# Swapping antibody side chains against a bacterial thioredoxin fold

The target is a bacterial thioredoxin fold domain-containing protein: MQSSDKLIIVKFVAPHCGSCITLKPVLEQLATEYADRLHLVEIDIVEETEMAIELGIRNAPTVVLFKQQQELARIAGLKPKKQYLEMVQQAL

The starting antibody Fv, numbered sequentially along each chain, is: VH: QVQLVQSGAEVKKPGASVKVSCKASGYTLTDHFIHWVRQAPGQGLEWIGEFVPKYSVINYNEKFKSKATMTVDTSTNTAYMELSSLRSEDTAVYYCASRNIYLAPGAMQYWGQGTLVTVSS VL: DIQMTQSPSSLSASVGDRVTITCSASSSDVIFYWYQQKPGKAPKLLIYDADTLQSGVPSRFSGSGSGTDYTFTISSLQPEDIATYYCQQREDDTITFGQGTKVEIK

This is the structural model for those sequences.
């Protein structure tokens, strides 16, 4: 989540998470629509447990928006598409 | 044409098991959420669970976790739901439904015609 | 306790009337859907993502809402709209249907 002027969406997921699968195409569409300005990263909280704890990630999915290593916003749990769109648009 | 076709009606005695099938044509179930929903006579819709074969993801409504078992046979493109220890309150029409995992946000877009399971002594 | 409240449980209206059905979600800002079910038939998806009309669904059907309050509207009721209507929410890995609203013609 660093070294770029792009927005970075970090999607924190867990194994066997249906909500994470439901959210996948929503975030992929956003990343495609804003490809020059937005980068999507997926992190498995079981594989990256220390990072998840340090960031206070308590459930999957959780989406965290970064710019220049600064957290701008987060959405915990599966939410309607409009919330992810608005979060991204406000940060562009 | 996209279609879900379910197995025919079943009459069972209490304590028996039943296995309902749901065959897809026109698309591949492995890339879908497969849902099961029941509707008792004169009642509303009740969600049983979902299965995503591609990721081996299974989520049951807690009410049905010890009652229902969902599986998919990818070689025949057929989903199955088995109900165990049947009781009279399990009498219902059982629907399969699906939605593509790549469409966002997905809904239960395709529905089978329903399978009536009657449990009586 | 995860419960949705769908209101009314039934209604009668005349052809051409505006019909409104409401659902209260179990928590704020869930993913929300509306279905139509005619007797002896499987449910049919009408609206997804609270306000997006499914392809092939007549424009007299609409949905709105956010937070916990969701509304489904038939702008001009037609005879073929006699059915039971269900809301559905998805909250994380849990799917719940409303109790249904039976719509009849006077």
């Amino acid at each position: 989540m660093q070294s770029s002027d792009k927005l970075i969406i970090v999607k924190f997921v867990a194994p066997h998470c249906g909500s994470c699968i439901t959210l996948k195409p929503v975030l992929e569409q956003l990343a495609t629509e804003y490809a020059d300005r937005l980068h999507l990263v997926e992190i498995d909280i079981v594989e990256e447990t220390e990072m998840a704890i340090e960031l206070g990630i308590r459930n999957a999915p959780t989406v965290v928006l970064f710019k220049q290593q600064q957290e701008l916003a987060r959405i915990a749990g599966l939410k309607p598409k409009k919330q992810y769109l608005e979060m991204v648009q406000q940060a562009l | 044409q996209v279609q879900l076709v379910q197995s025919g009606a079943e009459v069972k005695k209490p304590g028996a098991s039943v296995k309902v099938s749901c065959k897809a044509s026109g698309y591949t179930l492995t890339d879908h959420f497969i849902h099961w929903v029941r509707q008792a006579p004169g009642q509303g819709l009740e969600w049983i669970g979902e299965f995503v074969p591609k990721y081996s993801v299974i989520n049951y409504n807690e009410k049905f976790k010890s009652k229902a078992t969902m599986t998919v046979d990818t070689s025949t493109n057929t989903a199955y739901m088995e109900l165990s220890s049947l009781r009279s309150e399990d009498t219902a029409v059982y629907y399969c439904a699906s939605r593509n995992i790549y469409l966002a946000p997905g809904a239960m877009q395709y529905w089978g015609q329903g399978t009536l399971v009657t449990v009586s002594s | 306790d995860i419960q949705m409240t769908q209101s009314p449980s039934s209604l009668s209206a005349s052809v051409g009337d505006r019909v409104t059905i409401t659902c209260s979600a179990s928590s704020s800002d869930v993913i929300f859907y509306w279905y139509q079910q005619k007797p002896g038939k499987a449910p049919k998806l009408l609206i997804y993502d609270a306000d997006t009309l499914q392809s092939g669904v007549p424009s007299r059907f609409s949905g709105s809402g956010s937070g916990t309050d969701y509304t489904f509207t038939i702008s001009s009721l037609q005879p073929e709209d006699i059915a039971t209507y269900y809301c559905q929410q998805r909250e994380d890995d849990t799917i719940t249907f409303g109790q249904g609203t039976k719509v009849e013609i006077k």

Every structure and binding effect here is predicted by computation, not measured.

## Round 1: L:E91L

L:E91 has no lasting target contact (L: and H: mark the light and heavy chains; target residues go unprefixed). Is L:E91L a tighter or looser binder than the starting design, our first reference?

Looser, by prediction, so the reference stays. The variant cannot be placed reliably, leaving the cause unclear.

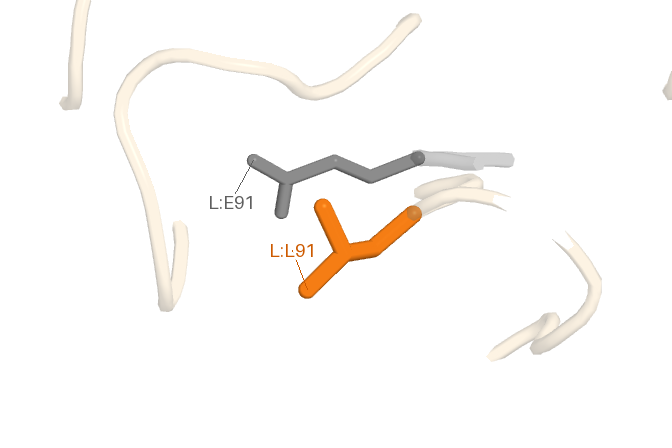
L:E91L, with the old side chain gray and the new one orange; target residues, otherwise blue, are too distant to appear. These views use one predicted model apiece and draw its polar contacts as dashes; the discussion ignores those that don't recur across predictions.

## Round 2: H:L103G + L:R90G + L:D93A

H:L103 grazes P25, L:R90 rests against L78, and L:D93 hydrogen-bonds to S19. Does trimming all three leave binding intact?

No, predicted binding suffers. The binder shifts, gaining heavy-chain contacts with P25, Q29 and K81 but losing L:D93's bonds to S19 and L:D92's to the L78 backbone. Weaker light-chain anchoring may be responsible.

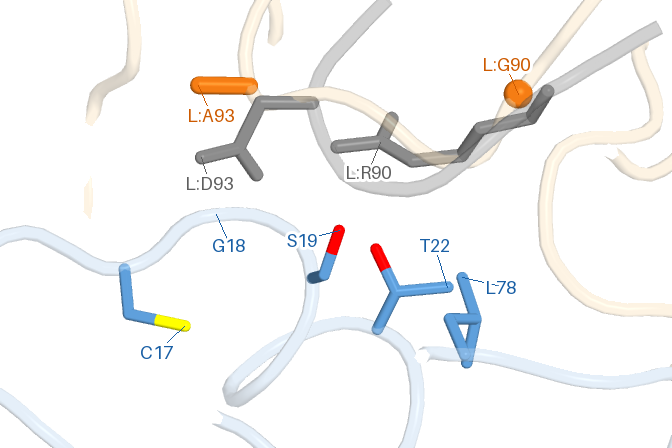
L:D93A + L:R90G beside target G18, S19, T22 and L78.

## Round 3: H:I101A + H:Y102I + L:D29Y

H:I101 presses against I21, H:Y102 brushes P25, and L:D29 hydrogen-bonds to Q83. Would you expect these swaps to loosen the hold?

Yes, the predicted hold is far looser. No trustworthy pose emerges, and no single swap can be blamed.

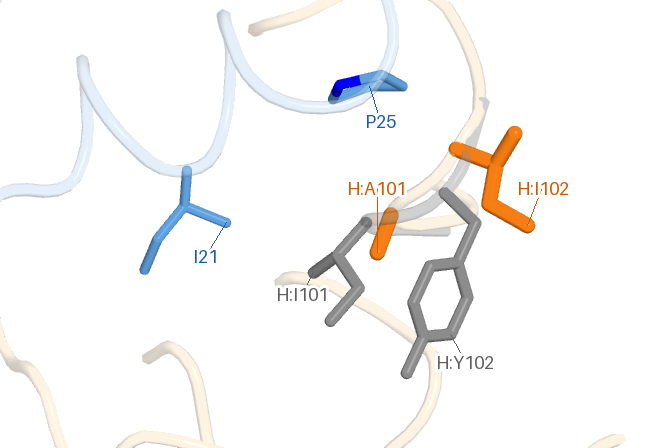
H:Y102I + H:I101A, laid onto the reference pose near target I21 and P25.

## Round 4: H:A107G

H:A107, in CDR-H3, makes no consistent target contact. Would glycine be a gain or a loss?

A predicted gain, and this becomes the reference. The contacts do not explain it: glycine also stays off the target, and L:D51's salt bridge to K82 disappears. Perhaps extra backbone freedom helps the loop settle.

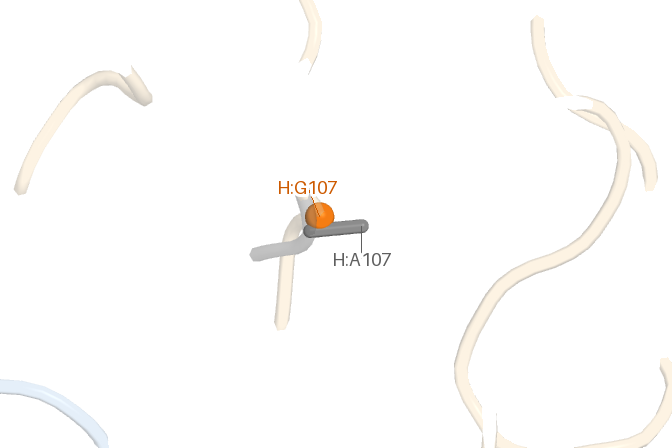
H:A107G, with no target residue near enough to show.

## Round 5: L:D92Y

In CDR-L3, L:D92 hydrogen-bonds to the L78 backbone and, through its own backbone, to S19. How does binding fare with tyrosine?

Predicted binding is severely impaired. Tyrosine keeps the S19 bond and leans on G77, but loses the L78 bond. A bulky ring seems a poor substitute for that polar link.

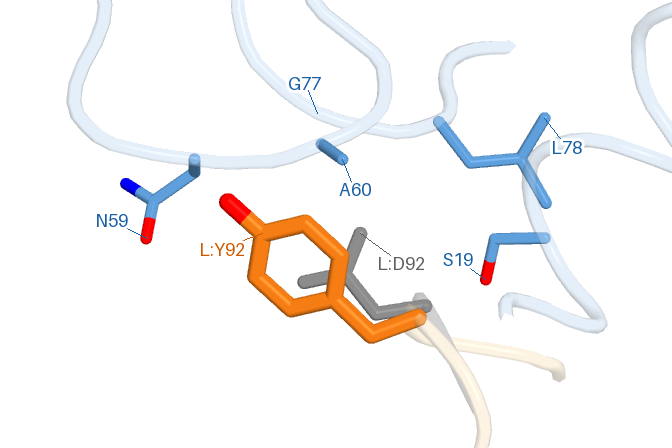
L:D92Y among target S19, N59, A60, G77 and L78.

## Round 6: L:D49K

L:D49, in CDR-L2, lightly touches P80 and K81. Does lysine make a tighter or looser binder than the reference?

Far looser, the model predicts. The pose is uncertain, but turning a negative charge positive beside K81 plausibly causes repulsion.

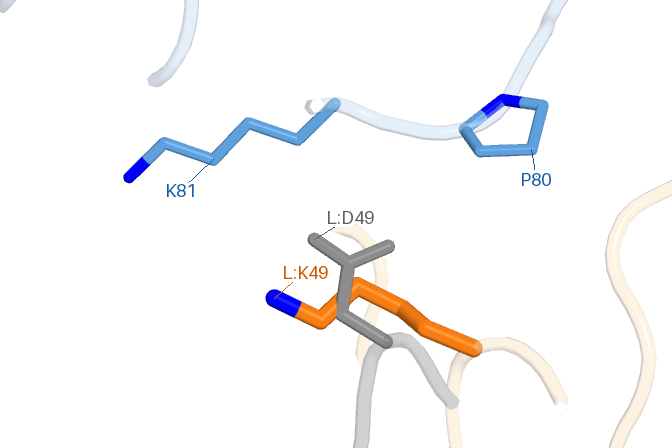
L:D49K near target P80 and K81.

## Round 7: L:E91L

L:E91 still lacks a stable target contact. With H:A107G in place, does leucine leave binding intact?

Yes, predicted binding is essentially untouched, and the swap is not kept. Leucine finds no partner either. The contrast with round 1 suggests that a swap's cost depends on its background.

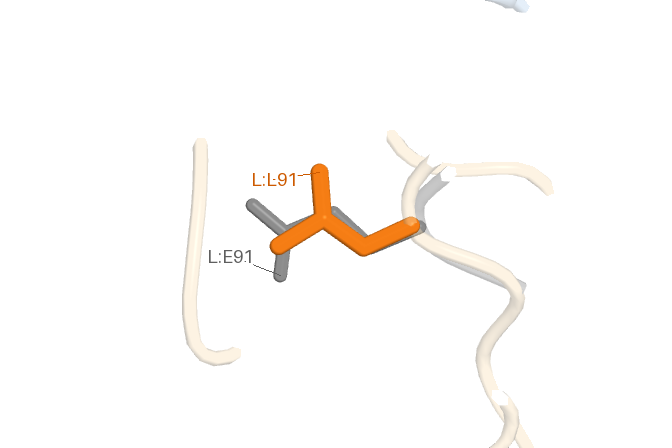
L:E91L, with no target residue within drawing range.

## Round 8: H:F33L + H:V57P + L:D92Q

H:F33 lies against G18 and I21, H:V57 against H16 and I21, and L:D92 bonds to S19 and L78. Would you expect this trio to loosen the hold?

Yes, sharply, in the prediction. Glutamine preserves those bonds and L:D29 gains a salt bridge to K79, but leucine only skims T22, proline loses contact, and L:R90 leaves L78. Lost hydrophobic packing probably outweighs the gains.

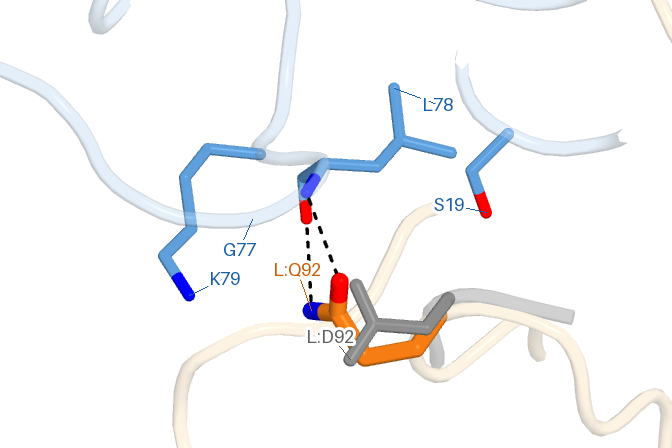
L:D92Q with target S19, G77, L78 and K79.

## Round 9: H:S56D + H:P105E + L:F32L

H:S56 grazes H16, H:P105 sits against V26 and K81, and L:F32 has no regular target partner. Would these swaps be a gain or a loss?

A computed gain, and all three join H:A107G in the reference. H:E105 forms a salt bridge with K81, while the other two add no contacts. H:F33 reaches T22, though some hydrogen bonds to S19 and T22 go. Charge pairing is the likeliest benefit, but it is not tested alone.

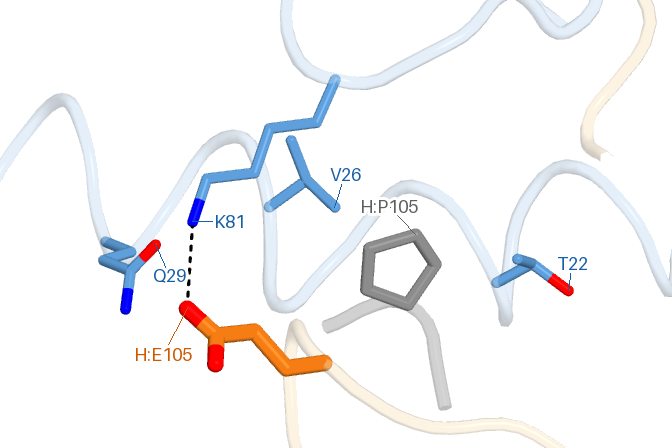
H:P105E with target T22, V26, Q29 and K81.

## Round 10: H:V52I + H:V57A + L:S28T

Both CDR-H2 valines contact I21, H:V57 also meets H16, and L:S28 brushes K79. What do these swaps do to binding?

They impair it in the model. Isoleucine stays on I21, alanine reaches only H16, and threonine loses K79. New backbone bonds to H16 and S19 apparently cannot offset losses around I21 and G18.

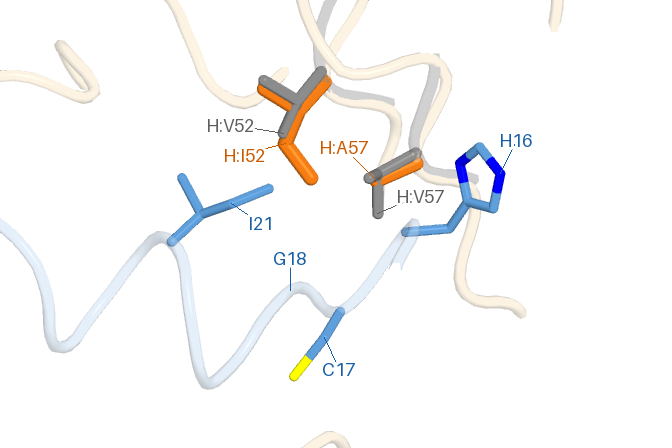
H:V57A + H:V52I beside target H16, C17, G18 and I21.

## Round 11: L:D29N

L:D29, in CDR-L1, hydrogen-bonds to Q83. Is the asparagine variant tighter or looser than the reference?

Looser, as computed. Asparagine trades Q83 for packing and a hydrogen bond with K79. Since its size is similar, the lost Q83 bond or the missing negative charge near the target's lysines may matter.

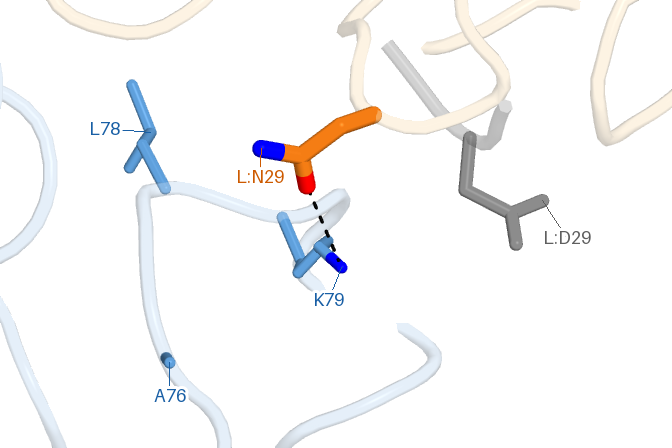
L:D29N near target A76, L78 and K79, with the old binder laid onto the new pose.

## Round 12: H:F33N

H:F33, in CDR-H1, covers G18, I21 and T22. Does asparagine leave binding intact?

Yes, predicted binding is about the same, and the reference keeps phenylalanine. Asparagine makes no persistent contact, while H:A104 picks up Q29. Either the ring contributes little or the new packing compensates.

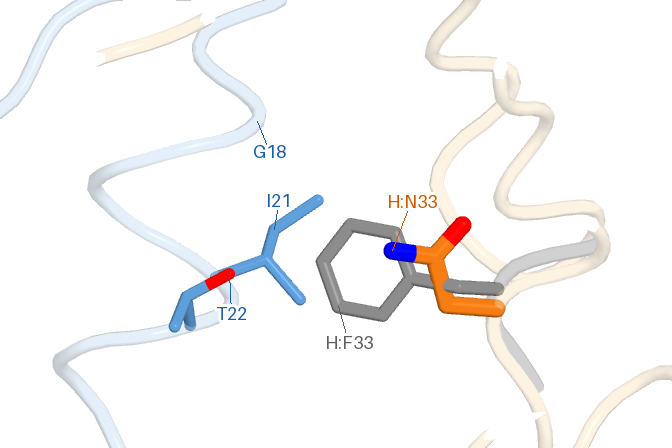
H:F33N with target G18, I21 and T22.

## Round 13: H:V57M + H:N59Q + L:R90T

H:V57 contacts H16 and I21, H:N59 skims H16 and G18, and L:R90 lies against L78. Would you expect these swaps to loosen the hold?

Yes, the modelled hold loosens. Methionine adds G18, but glutamine loses contact, threonine scarcely reaches L78, and L:D92's bond to that residue's backbone breaks. As in round 2, shortening L:R90 may undermine the grip on L78.

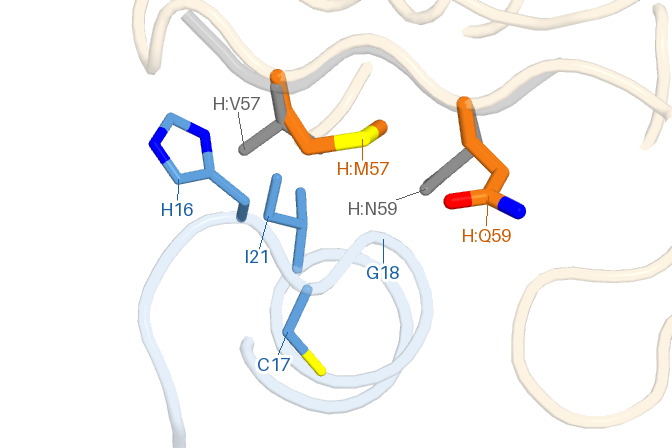
H:V57M + H:N59Q beside target H16, C17, G18 and I21.

## Round 14: L:D29E + L:R90M + L:D92Y

L:D29 bonds to Q83, while L:R90 and L:D92 hold L78 by packing and hydrogen bonding, respectively. Is this combination a gain or a loss?

A predicted loss. Glutamate rests against Q83, methionine against T22 and L78, and tyrosine against G77, but the hydrogen bonds to Q83 and L78 vanish. Packing seems unable to replace them, echoing round 5.

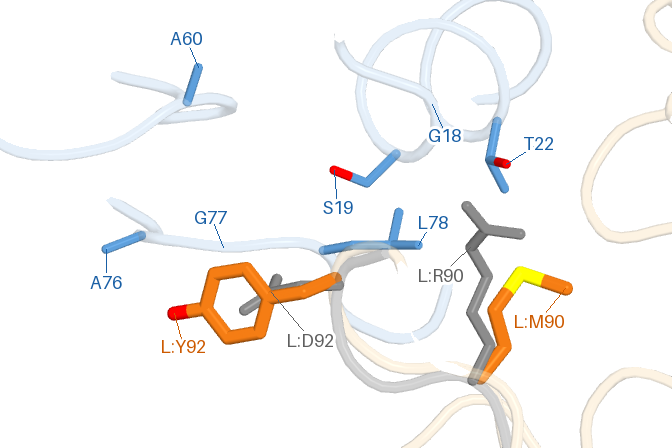
L:D92Y + L:R90M among target S19, T22, G77 and L78.

## Round 15: H:F33Y + L:D29T + L:R90K

H:F33 touches G18, I21 and T22, L:D29 bonds to Q83, and L:R90 meets L78. How does binding respond to these swaps?

It is badly impaired in the prediction. Tyrosine hydrogen-bonds to T22, threonine moves to K79, and lysine contacts T22 and L78. The Q83 bond, H:I101's contact with I21 and H:E105's salt bridge all go, suggesting disruption well beyond the swapped positions.

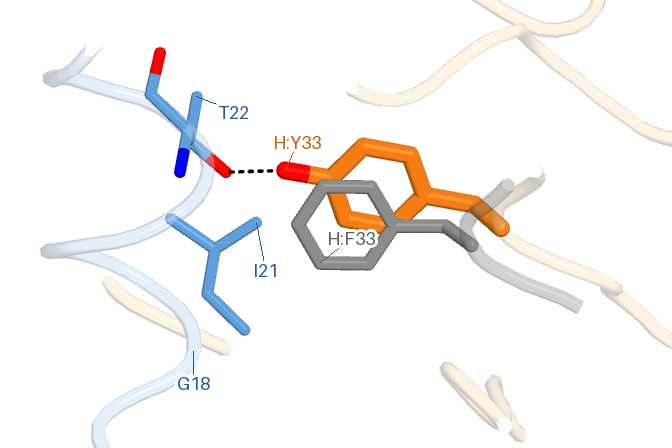
H:F33Y with target G18, I21 and T22.

## Round 16: H:I101F

H:I101, in CDR-H3, nestles against I21. Does phenylalanine bind more tightly or loosely than the reference?

More loosely, by prediction. The ring still meets I21, but L:D93 loses its bond to the G18 backbone. The extra bulk may nudge the interface out of alignment.

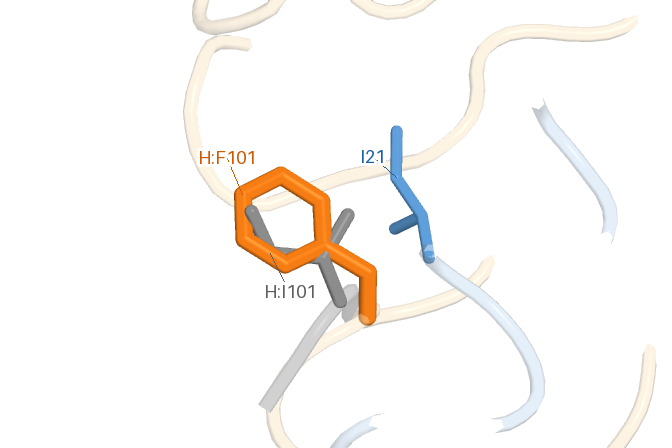
H:I101F beside target I21.

## What this target wants

The best design carries H:S56D + H:P105E + H:A107G + L:F32L. It is predicted to bind far better than the start, with moderate confidence in its interface.

Its sequence is: VH: QVQLVQSGAEVKKPGASVKVSCKASGYTLTDHFIHWVRQAPGQGLEWIGEFVPKYDVINYNEKFKSKATMTVDTSTNTAYMELSSLRSEDTAVYYCASRNIYLAEGGMQYWGQGTLVTVSS VL: DIQMTQSPSSLSASVGDRVTITCSASSSDVILYWYQQKPGKAPKLLIYDADTLQSGVPSRFSGSGSGTDYTFTISSLQPEDIATYYCQQREDDTITFGQGTKVEIK

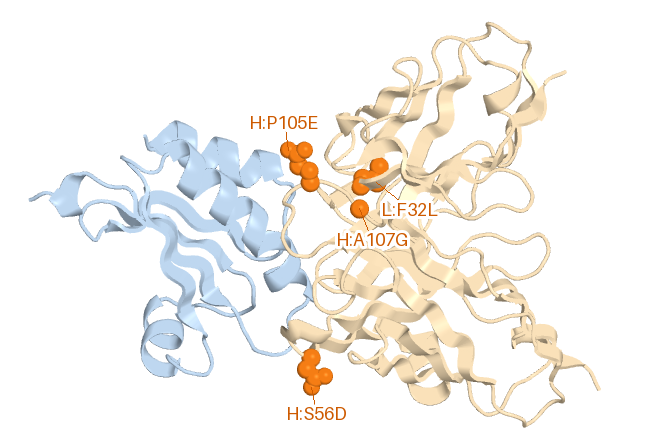
The final complex, with the target pale blue, the binder pale orange and changed side chains as orange spheres.

On the heavy chain, the predictions favor a hydrophobic cluster around I21, built from H:F33, H:V52, H:Y55, H:V57 and H:I101. Isoleucine suits H:101 better than phenylalanine, whereas H:33 tolerates asparagine. H:A104 covers P25 and V26, and glycine is preferred at H:107 despite having no stable contact.

On the light chain, they favor L:I31 and the long L:R90 against L78, with short, hydrogen-bonding side chains nearby: L:D92 for the L78 backbone, L:D93 for G18 and S19, and L:D29 for Q83. Single swaps support L:D29 and L:D92, while the evidence for L:R90 and L:D93 comes from combinations.

Near K81, they favor acidic residues: L:D49 and probably H:E105. They disfavor lysine at L:49, tyrosine at L:92, and combinations that give up established hydrogen bonds merely for more packing.